# Side-chain substitutions in a minibinder against a Bacteroidota four-helix bundle

A tyrosine stood out from one helix of the target, a four-helix bundle protein from Bacteroidota, offering an aromatic ring on a largely charged surface. The binder was a 63-residue miniprotein with two helices joined by a loop.

Target sequence: MDKFELQARTMQFHVNVIKLCGHFPKNAAGFETAKQLIRAAGSVGANYRAACRGKSKADFIYKIEVVLEEADESLYWLQATKAAELVQNEKLDPLINEANELVSIFNATDISAKRNRNK

Starting binder sequence: MTNEEKLKILLAAARKVADSSPDDEEWSDETFESLDELFKEYAKLKKEVIAEKIAKLKKLGNQ

Structure prediction before any mutation:
């Protein structure tokens, strides 16, 4: 998967999270969870795009580390959404699975970048 | 100082370490180790911050 395909995939993840959050209850728990989840999901794509424009190996690794943490946070909020039963929507489990896959992809990206730094 | 404020400080420190590298220069071993330690600490503290936010959500849901 090339960098442009992964940029598009992270954009689609962000969009799907926004759509899921539209089904959250209109109360404090729903609003706060949606706010946290949407921020983290958007940060994944934004920081990955920035990493792809990075000037150095150090800058790329720094940004990939941020991407990885934001993907993991997105996963955590999606799992919290399920555990708290904030939504009964068939799109939740596929989004949890996609967040898991993104965490794995960026973890492998991080390992590969660090390995290339060491030659 | 709140744990969220500590996260911002850690990320800023990691940013400074990363920005200290010239565009075409490889990382020194010291730079790599410093950045790695900062991100390990950041990841650990981030989990604590998320746990605090979830605890607040549970209190709101019980009101």
């Amino acid at each position: 998967m090339d960098k442009f395909e992964l940029q598009a995939r992270t954009m689609q993840f962000h969009v799907n999270v926004i759509k899921l959050c539209g089904h959250f209850p209109k109360n404090a728990a729903g609003f706060e969870t949606a706010k946290q989840l949407i921020r983290a999901a958007g940060s994944v794509g934004a920081n990955y795009r920035a990493a792809c424009r990075g000037k150095s190996k150090a800058d790329f690794i720094y940004k990939i580390e941020v991407v990885l943490e934001e993907a993991d946070e997105s996963l955590y909020w999606l799992q919290a959404t399920k555990a708290a039963e904030l939504v009964q929507n068939e799109k939740l489990d596929p989004l949890i699975n996609e967040a898991n896959e993104l965490v794995s992809i960026f973890n492998a990206t991080d390992i590969s970048a660090k390995r290339n730094r060491n030659k | 100082m709140t744990n969220e404020e500590k996260l911002k400080i850690l990320l800023a420190a990691a940013r400074k370490v990363a920005d200290s590298s010239p565009d075409d220069e490889e990382w020194s071993d010291e730079t790599f180790e410093s950045l790695d330690e900062l991100f390990k600490e950041y990841a650990k503290l981030k989990k604590e911050v998320i746990a605090e936010k979830i605890a607040k959500l549970k209190k709101l849901g019980n009101q």

That tyrosine, target Tyr62, was surrounded by binder Leu11, Ala14, Arg15 and Ala18 from the first helix and Phe39 from the second. The binder's loop lay against target Lys57, Ala58 and Arg117, and its second helix ran past a row of target glutamates to target Trp77.

All structures and binding outcomes described here were computed, and none was measured. Each variant was made by substituting binder residues in the best design so far and was compared with that design. Substitutions were carried forward only where stated.

## 1. Tyr42 to Arg

Changing Tyr42 to Arg in the second helix left computed binding about the same. The tyrosine had rested against target Glu69, and the arginine formed a salt bridge with it. The new charge pair may have only made up for the lost ring contact.

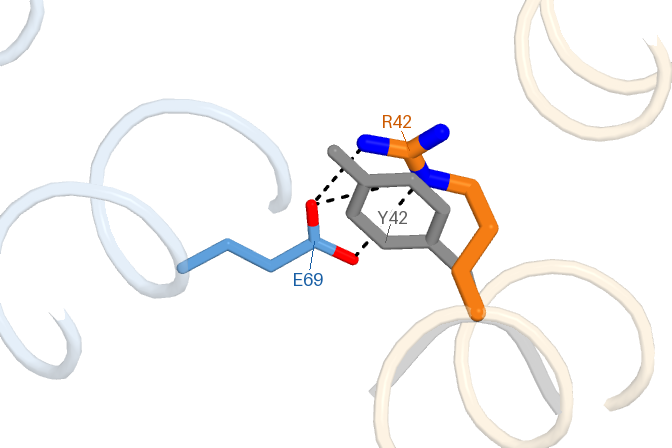
Binder Tyr42 to Arg beside target Glu69, with the old side chain gray, the new one orange and the target blue. Each close-up shows one of several predicted models, with close polar atoms joined by dashes; the description keeps to bonds found in a majority of the models.

## 2. Ala18 to Gly and Phe39 to Glu

With Ala18 to Gly and Phe39 to Glu, the modelled interaction got weaker. Both original residues had touched target Tyr62, and Phe39 also met target Glu65 and Val66. The variant could not be placed reliably. Glycine may have loosened the first helix, or glutamate may have been repelled by target Glu65.

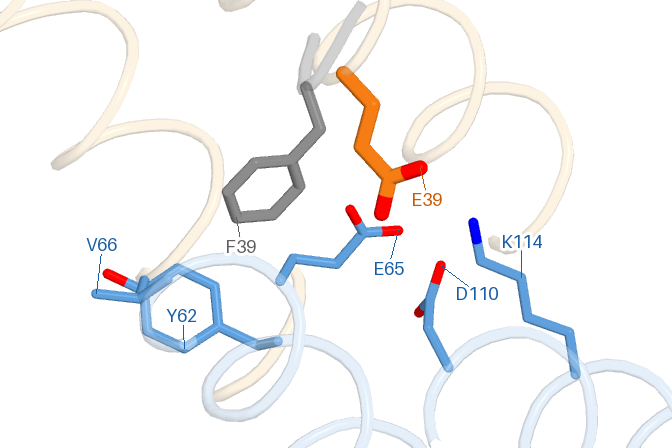
Binder Phe39 to Glu, overlaid on the earlier pose, near target Tyr62, Glu65 and Val66.

## 3. Trp27 to Val

The loop substitution Trp27 to Val sent computed binding sharply up and was carried forward. Valine kept the contacts with target Lys57, Ala58 and Arg117 but gave up target Ile61. Its backbone formed a hydrogen bond to target Asn118, which binder Glu26 now touched too. That bond had also appeared in variant 1 without benefit, so an easier fit for the compact side chain seemed the likelier explanation.

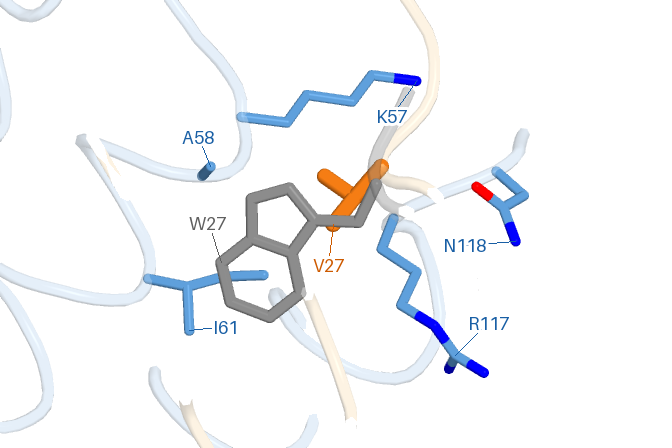
Binder Trp27 to Val among target Lys57, Ala58, Ile61, Arg117 and Asn118.

## 4. Ala14 to Gln and Asp23 to Glu

Combining Ala14 to Gln with Asp23 to Glu made the modelled interaction much weaker. Ala14 had sat against target Tyr62, and Asp23, in the loop, against target Lys55. No dependable pose emerged. Glutamine may have crowded the tyrosine, but the effects of the substitutions could not be separated.

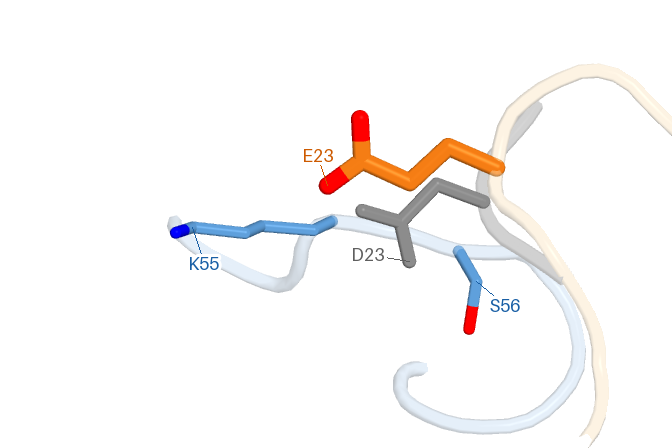
Binder Asp23 to Glu near target Lys55 and Ser56.

## 5. Arg15 to Met

After Arg15 to Met, computed binding went far down. Methionine touched target Tyr62 as arginine had, while farther away binder Lys46 lost its close packing with target Glu73. These small changes did not readily explain so large a drop.

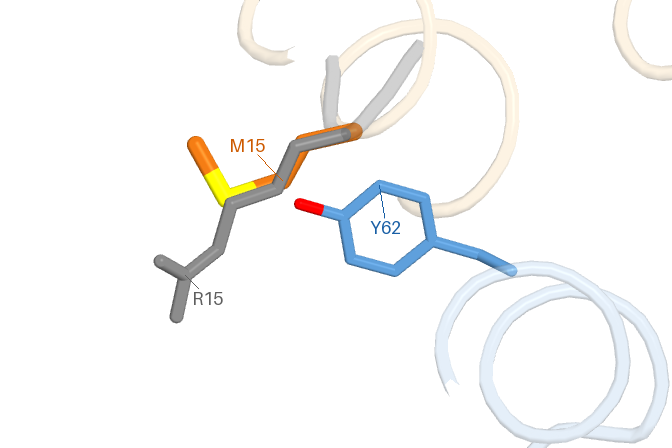
Binder Arg15 to Met beside target Tyr62.

## 6. Ala14 to Asp

Ala14 to Asp gave a far weaker modelled interaction. Aspartate still touched target Tyr62, but binder Phe39 left target Tyr62 and Val66 for target Glu69, and binder Ala18 lost target Ala58. A charged group pressed against the ring probably disrupted the nonpolar cluster around it.

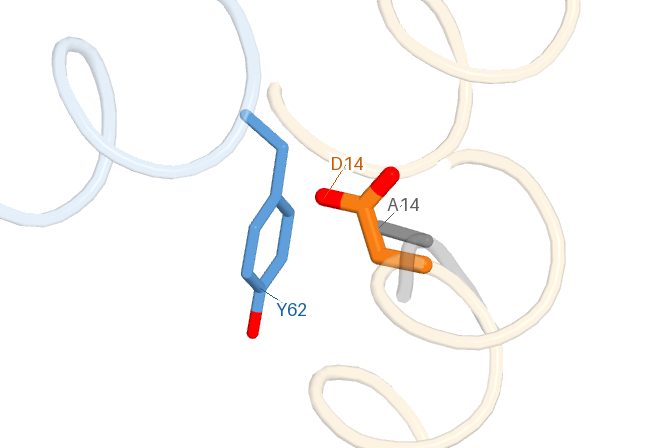
Binder Ala14 to Asp next to target Tyr62.

## 7. Arg15 to Trp and Leu35 to Ile

Arg15 to Trp together with Leu35 to Ile brought computed binding down. Tryptophan stayed on target Tyr62, while position 35 in the second helix remained marginal, grazing target Ile61 as well as Ala58. Binder Asp36 came near the like-charged target Glu65, although a similar pairing of binder Asp19 with target Asp59 disappeared. The contacts singled out neither substitution.

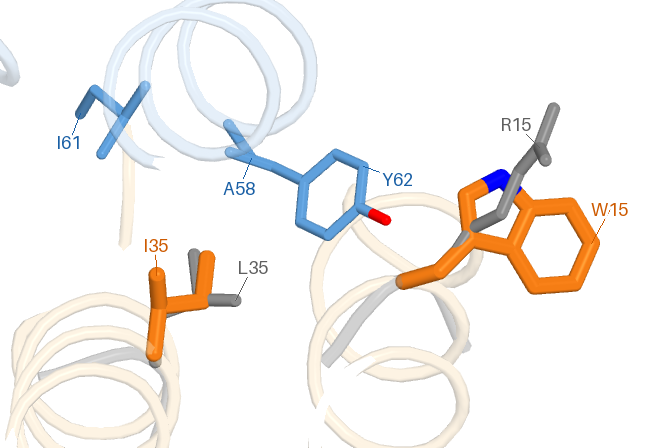
Binder Arg15 to Trp and Leu35 to Ile with target Ala58, Ile61 and Tyr62.

## 8. Phe39 to Gly

With Phe39 to Gly, the modelled interaction became much weaker. The ring had spanned target Tyr62, Glu65 and Val66, whereas glycine only brushed the glutamate. Binder Leu11 also lost hold of target Tyr62. Removing the ring likely left a hollow that new contacts from binder Leu35, Tyr42 and Ala43 could not make up for.

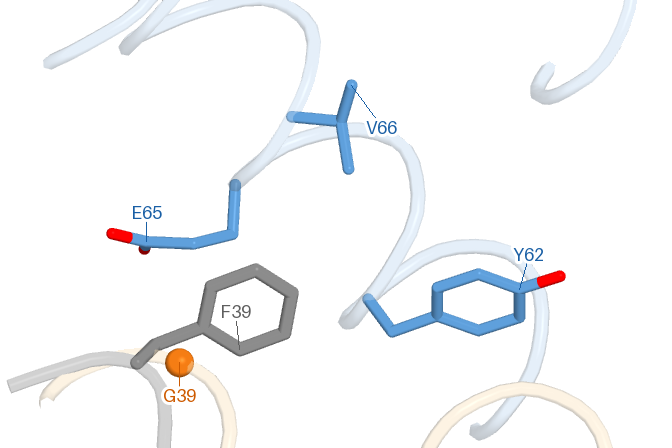
Binder Phe39 to Gly opposite target Tyr62, Glu65 and Val66.

## 9. Ala18 to Ile

Ala18 to Ile drove computed binding steeply down. Isoleucine met target Ala58 and Tyr62, just as alanine had. Binder Arg15 gained a salt bridge to target Asp59 but also approached the positive target Lys63. The branched side chain was perhaps too bulky for a spot where the helices came close.

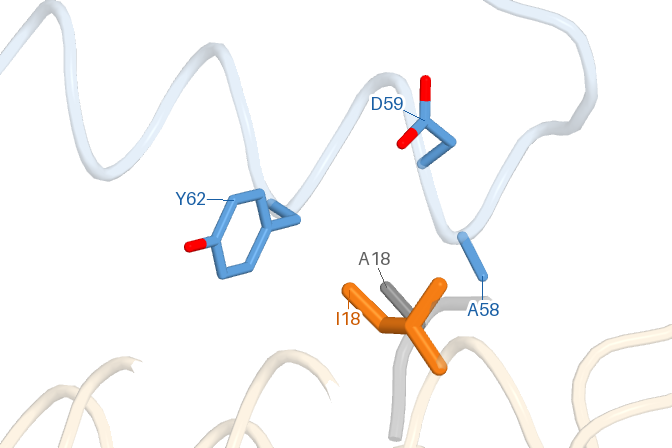
Binder Ala18 to Ile beside target Ala58, Asp59 and Tyr62.

## 10. Lys46 to Ile

In the second helix, Lys46 to Ile left the modelled interaction far weaker. Lysine had formed salt bridges with target Glu70 and Glu73, despite the nearby positive charge of target Arg39. The variant's placement was uncertain, but isoleucine cannot pair with acids, which plausibly accounted for the loss.

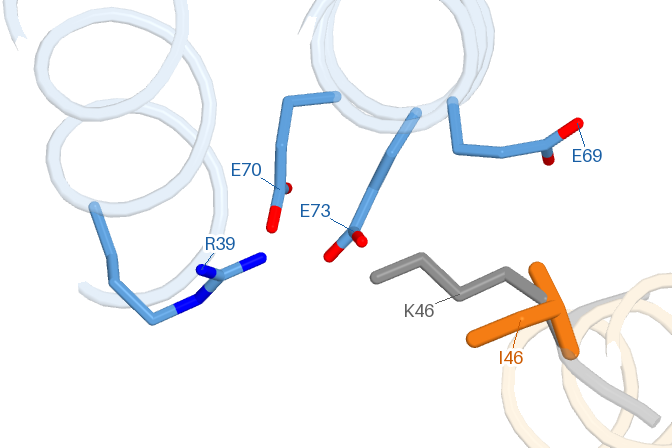
Binder Lys46 to Ile, overlaid on the earlier pose, near target Arg39, Glu70 and Glu73.

## 11. Leu11 to Ser and Val27 to Glu

When Leu11 to Ser was paired with Val27 to Glu, computed binding went down a long way. Serine scarcely reached target Tyr62. Glutamate kept target Ala58 but lost target Lys57, Arg117 and Asn118, and binder Phe32 shifted from target Lys114 toward target Lys57, Ala58 and Ile61. Each substitution removed nonpolar contact, so either could have contributed.

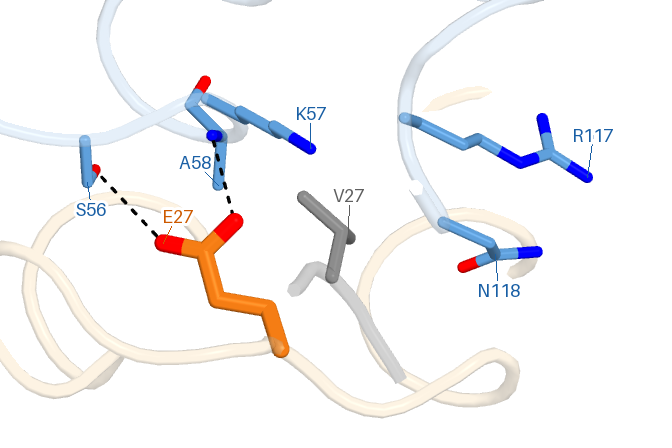
Binder Val27 to Glu with target Lys57, Ala58, Arg117 and Asn118.

## 12. Arg15 to Tyr

Arg15 to Tyr weakened the modelled interaction. Contact with target Tyr62 persisted, and binder Lys46 again lost its packing against target Glu73. Methionine, tryptophan and tyrosine all lacked arginine's charge, which may have been useful near target Asp59, though the contacts did not establish this.

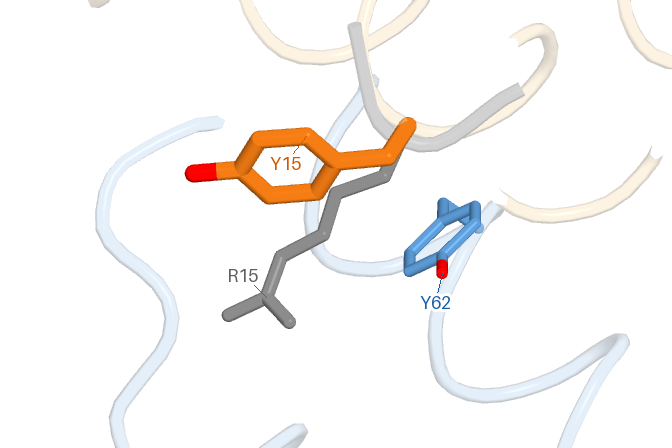
Binder Arg15 to Tyr alongside target Tyr62.

## 13. Arg15 to Tyr and Val27 to Gln

With both Arg15 to Tyr and Val27 to Gln, computed binding went sharply down. The new tyrosine still touched target Tyr62. Glutamine hydrogen-bonded to the backbone of target Ala58 but lost target Lys57 and Arg117, and binder Phe32 shifted as in variant 11. The drop exceeded that for Arg15 to Tyr alone, suggesting that glutamine added a cost of its own.

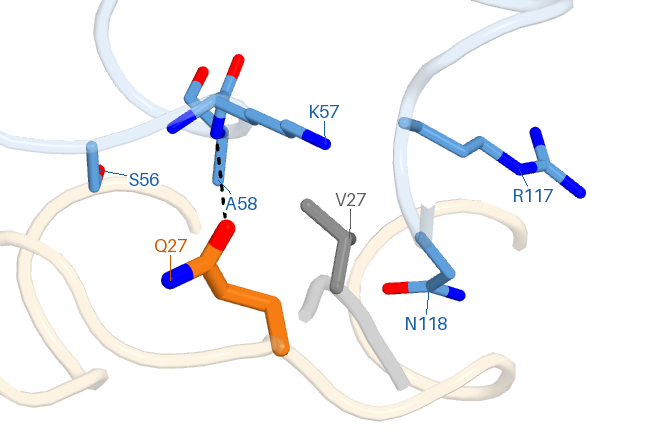
Binder Val27 to Gln near target Lys57, Ala58, Arg117 and Asn118.

## 14. Phe32 to Met and Ile50 to Gln

Phe32 to Met and Ile50 to Gln, both in the second helix, left the modelled interaction essentially unchanged. Methionine retained target Lys114 and Arg117 and added target Ile61. Glutamine kept target Tyr76 but lost target Glu73. Both substitutions may have been neutral, or their effects may have cancelled.

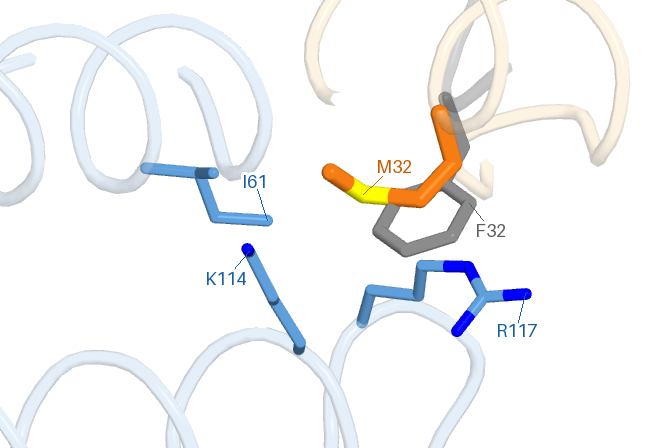
Binder Phe32 to Met among target Ile61, Lys114 and Arg117.

## 15. Ser21 to Gln and Val27 to Arg

The loop substitutions Ser21 to Gln and Val27 to Arg lowered computed binding. Glutamine settled against target Ala58, which serine had only skimmed, but arginine found no lasting contact in place of valine's. Binder Phe32 again moved off target Lys114. A long, positive side chain probably suited the neighbourhood of target Lys57 and Arg117 poorly, although it was not tried alone.

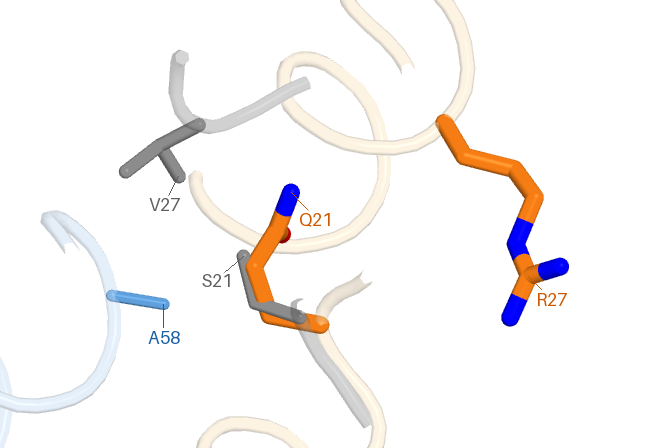
Binder Val27 to Arg and Ser21 to Gln near target Ala58, with the earlier binder overlaid on the new pose.

## 16. Phe32 to Leu

Phe32 to Leu made the modelled interaction stronger, and it joined Val27 in the best design so far. Like phenylalanine, leucine lay against target Lys114 and Arg117, while binder Glu26 moved from target Asn118 to target Arg117. Leucine may have fitted the hydrocarbon stems of those basic residues more comfortably, but the contacts offered no clear cause.

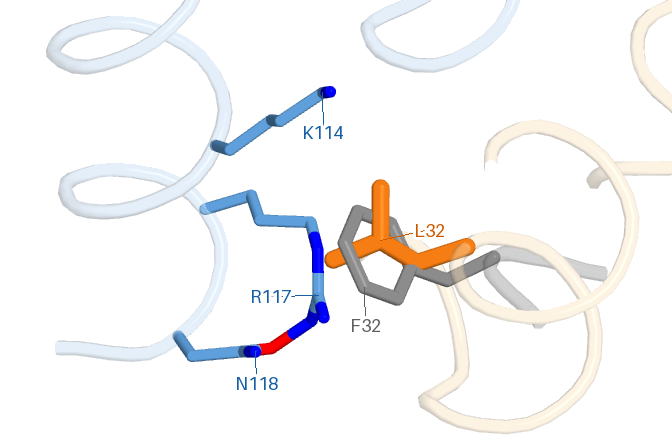
Binder Phe32 to Leu beside target Lys114, Arg117 and Asn118.

## 17. Ala43 to Arg

After Ala43 to Arg in the second helix, computed binding held roughly level. Alanine had hardly reached target Glu69, whereas arginine lay along it and formed salt bridges with target Glu65 and Glu69. As in variant 1, the cost of taking charged groups out of water may have offset the attraction.

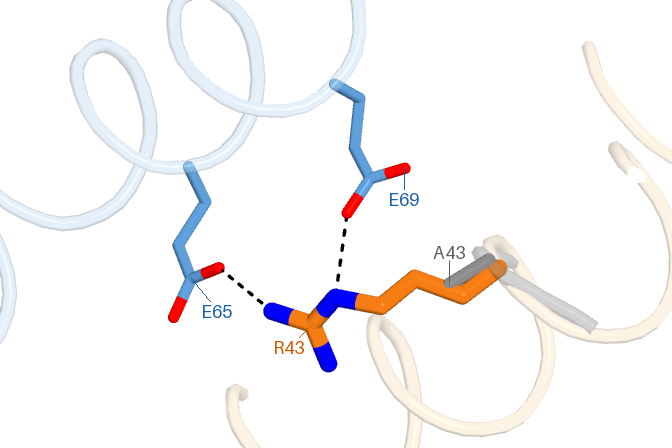
Binder Ala43 to Arg opposite target Glu65 and Glu69.

## 18. Asp23 to Gly and Lys53 to Arg

Asp23 to Gly with Lys53 to Arg produced a weaker modelled interaction. Aspartate had leaned on target Ser56, while glycine only grazed target Lys55 and Ser56. In the second helix, arginine preserved lysine's hydrogen bond to target Gln36 and its contact with target Trp77. A floppier loop or the bulkier arginine could have been responsible.

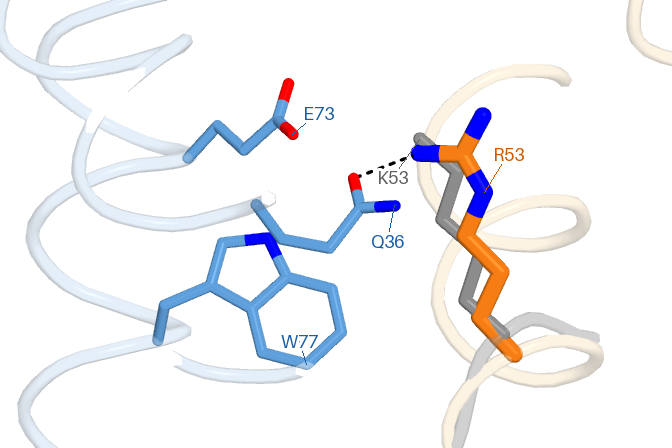
Binder Lys53 to Arg with target Gln36, Glu73 and Trp77.

## 19. Ile54 to Leu and Leu57 to Ile

With Ile54 to Leu and Leu57 to Ile, computed binding went up, and both were kept. Position 54 drew back from target Tyr76 and Trp77. A turn farther along the second helix, position 57 extended its reach from target Glu32 alone to target Ala29 and Trp77 as well. The pair perhaps fitted this patch better, but neither could be credited separately.

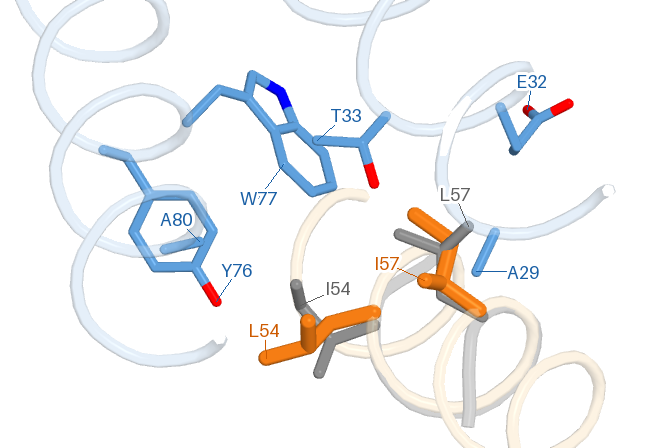
Binder Leu57 to Ile and Ile54 to Leu near target Ala29, Glu32, Tyr76 and Trp77.

## The resulting design and what the target wanted

The best design overall was variant 19, which carried Trp27 to Val, Phe32 to Leu, Ile54 to Leu and Leu57 to Ile. Its modelled interaction was far stronger than that of the starting design, and its interface was predicted with confidence.

Final binder sequence: MTNEEKLKILLAAARKVADSSPDDEEVSDETLESLDELFKEYAKLKKEVIAEKLAKIKKLGNQ

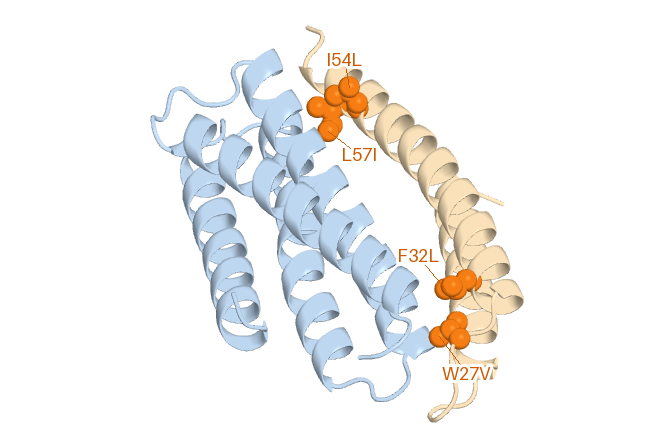
The whole final complex, with the target pale blue, the binder pale orange and the side chains that differ from the start as orange spheres.

Around target Tyr62, the predictions favored a close-fitting cluster of binder residues: an aromatic ring at position 39, small alanines at 14 and 18, arginine at 15 and, less certainly, leucine at 11. Against target Lys57, Ala58, Lys114 and Arg117, they favored modest aliphatic side chains over aromatic ones, with valine at binder position 27 and leucine at 32.

Farther along, the predictions favored keeping a positive charge at binder position 46, facing target Glu70 and Glu73. Near target Trp77, they preferred binder Leu54 and Ile57 as a pair, alongside the retained Ile50 and Lys53. Extra salt bridges from binder positions 42 and 43 brought no computed gain. The binder changes they argued against were bulk or charge at the alanines beside the tyrosine, loss of the ring at 39, uncharged replacements at 15 or 46, and long polar side chains at 27.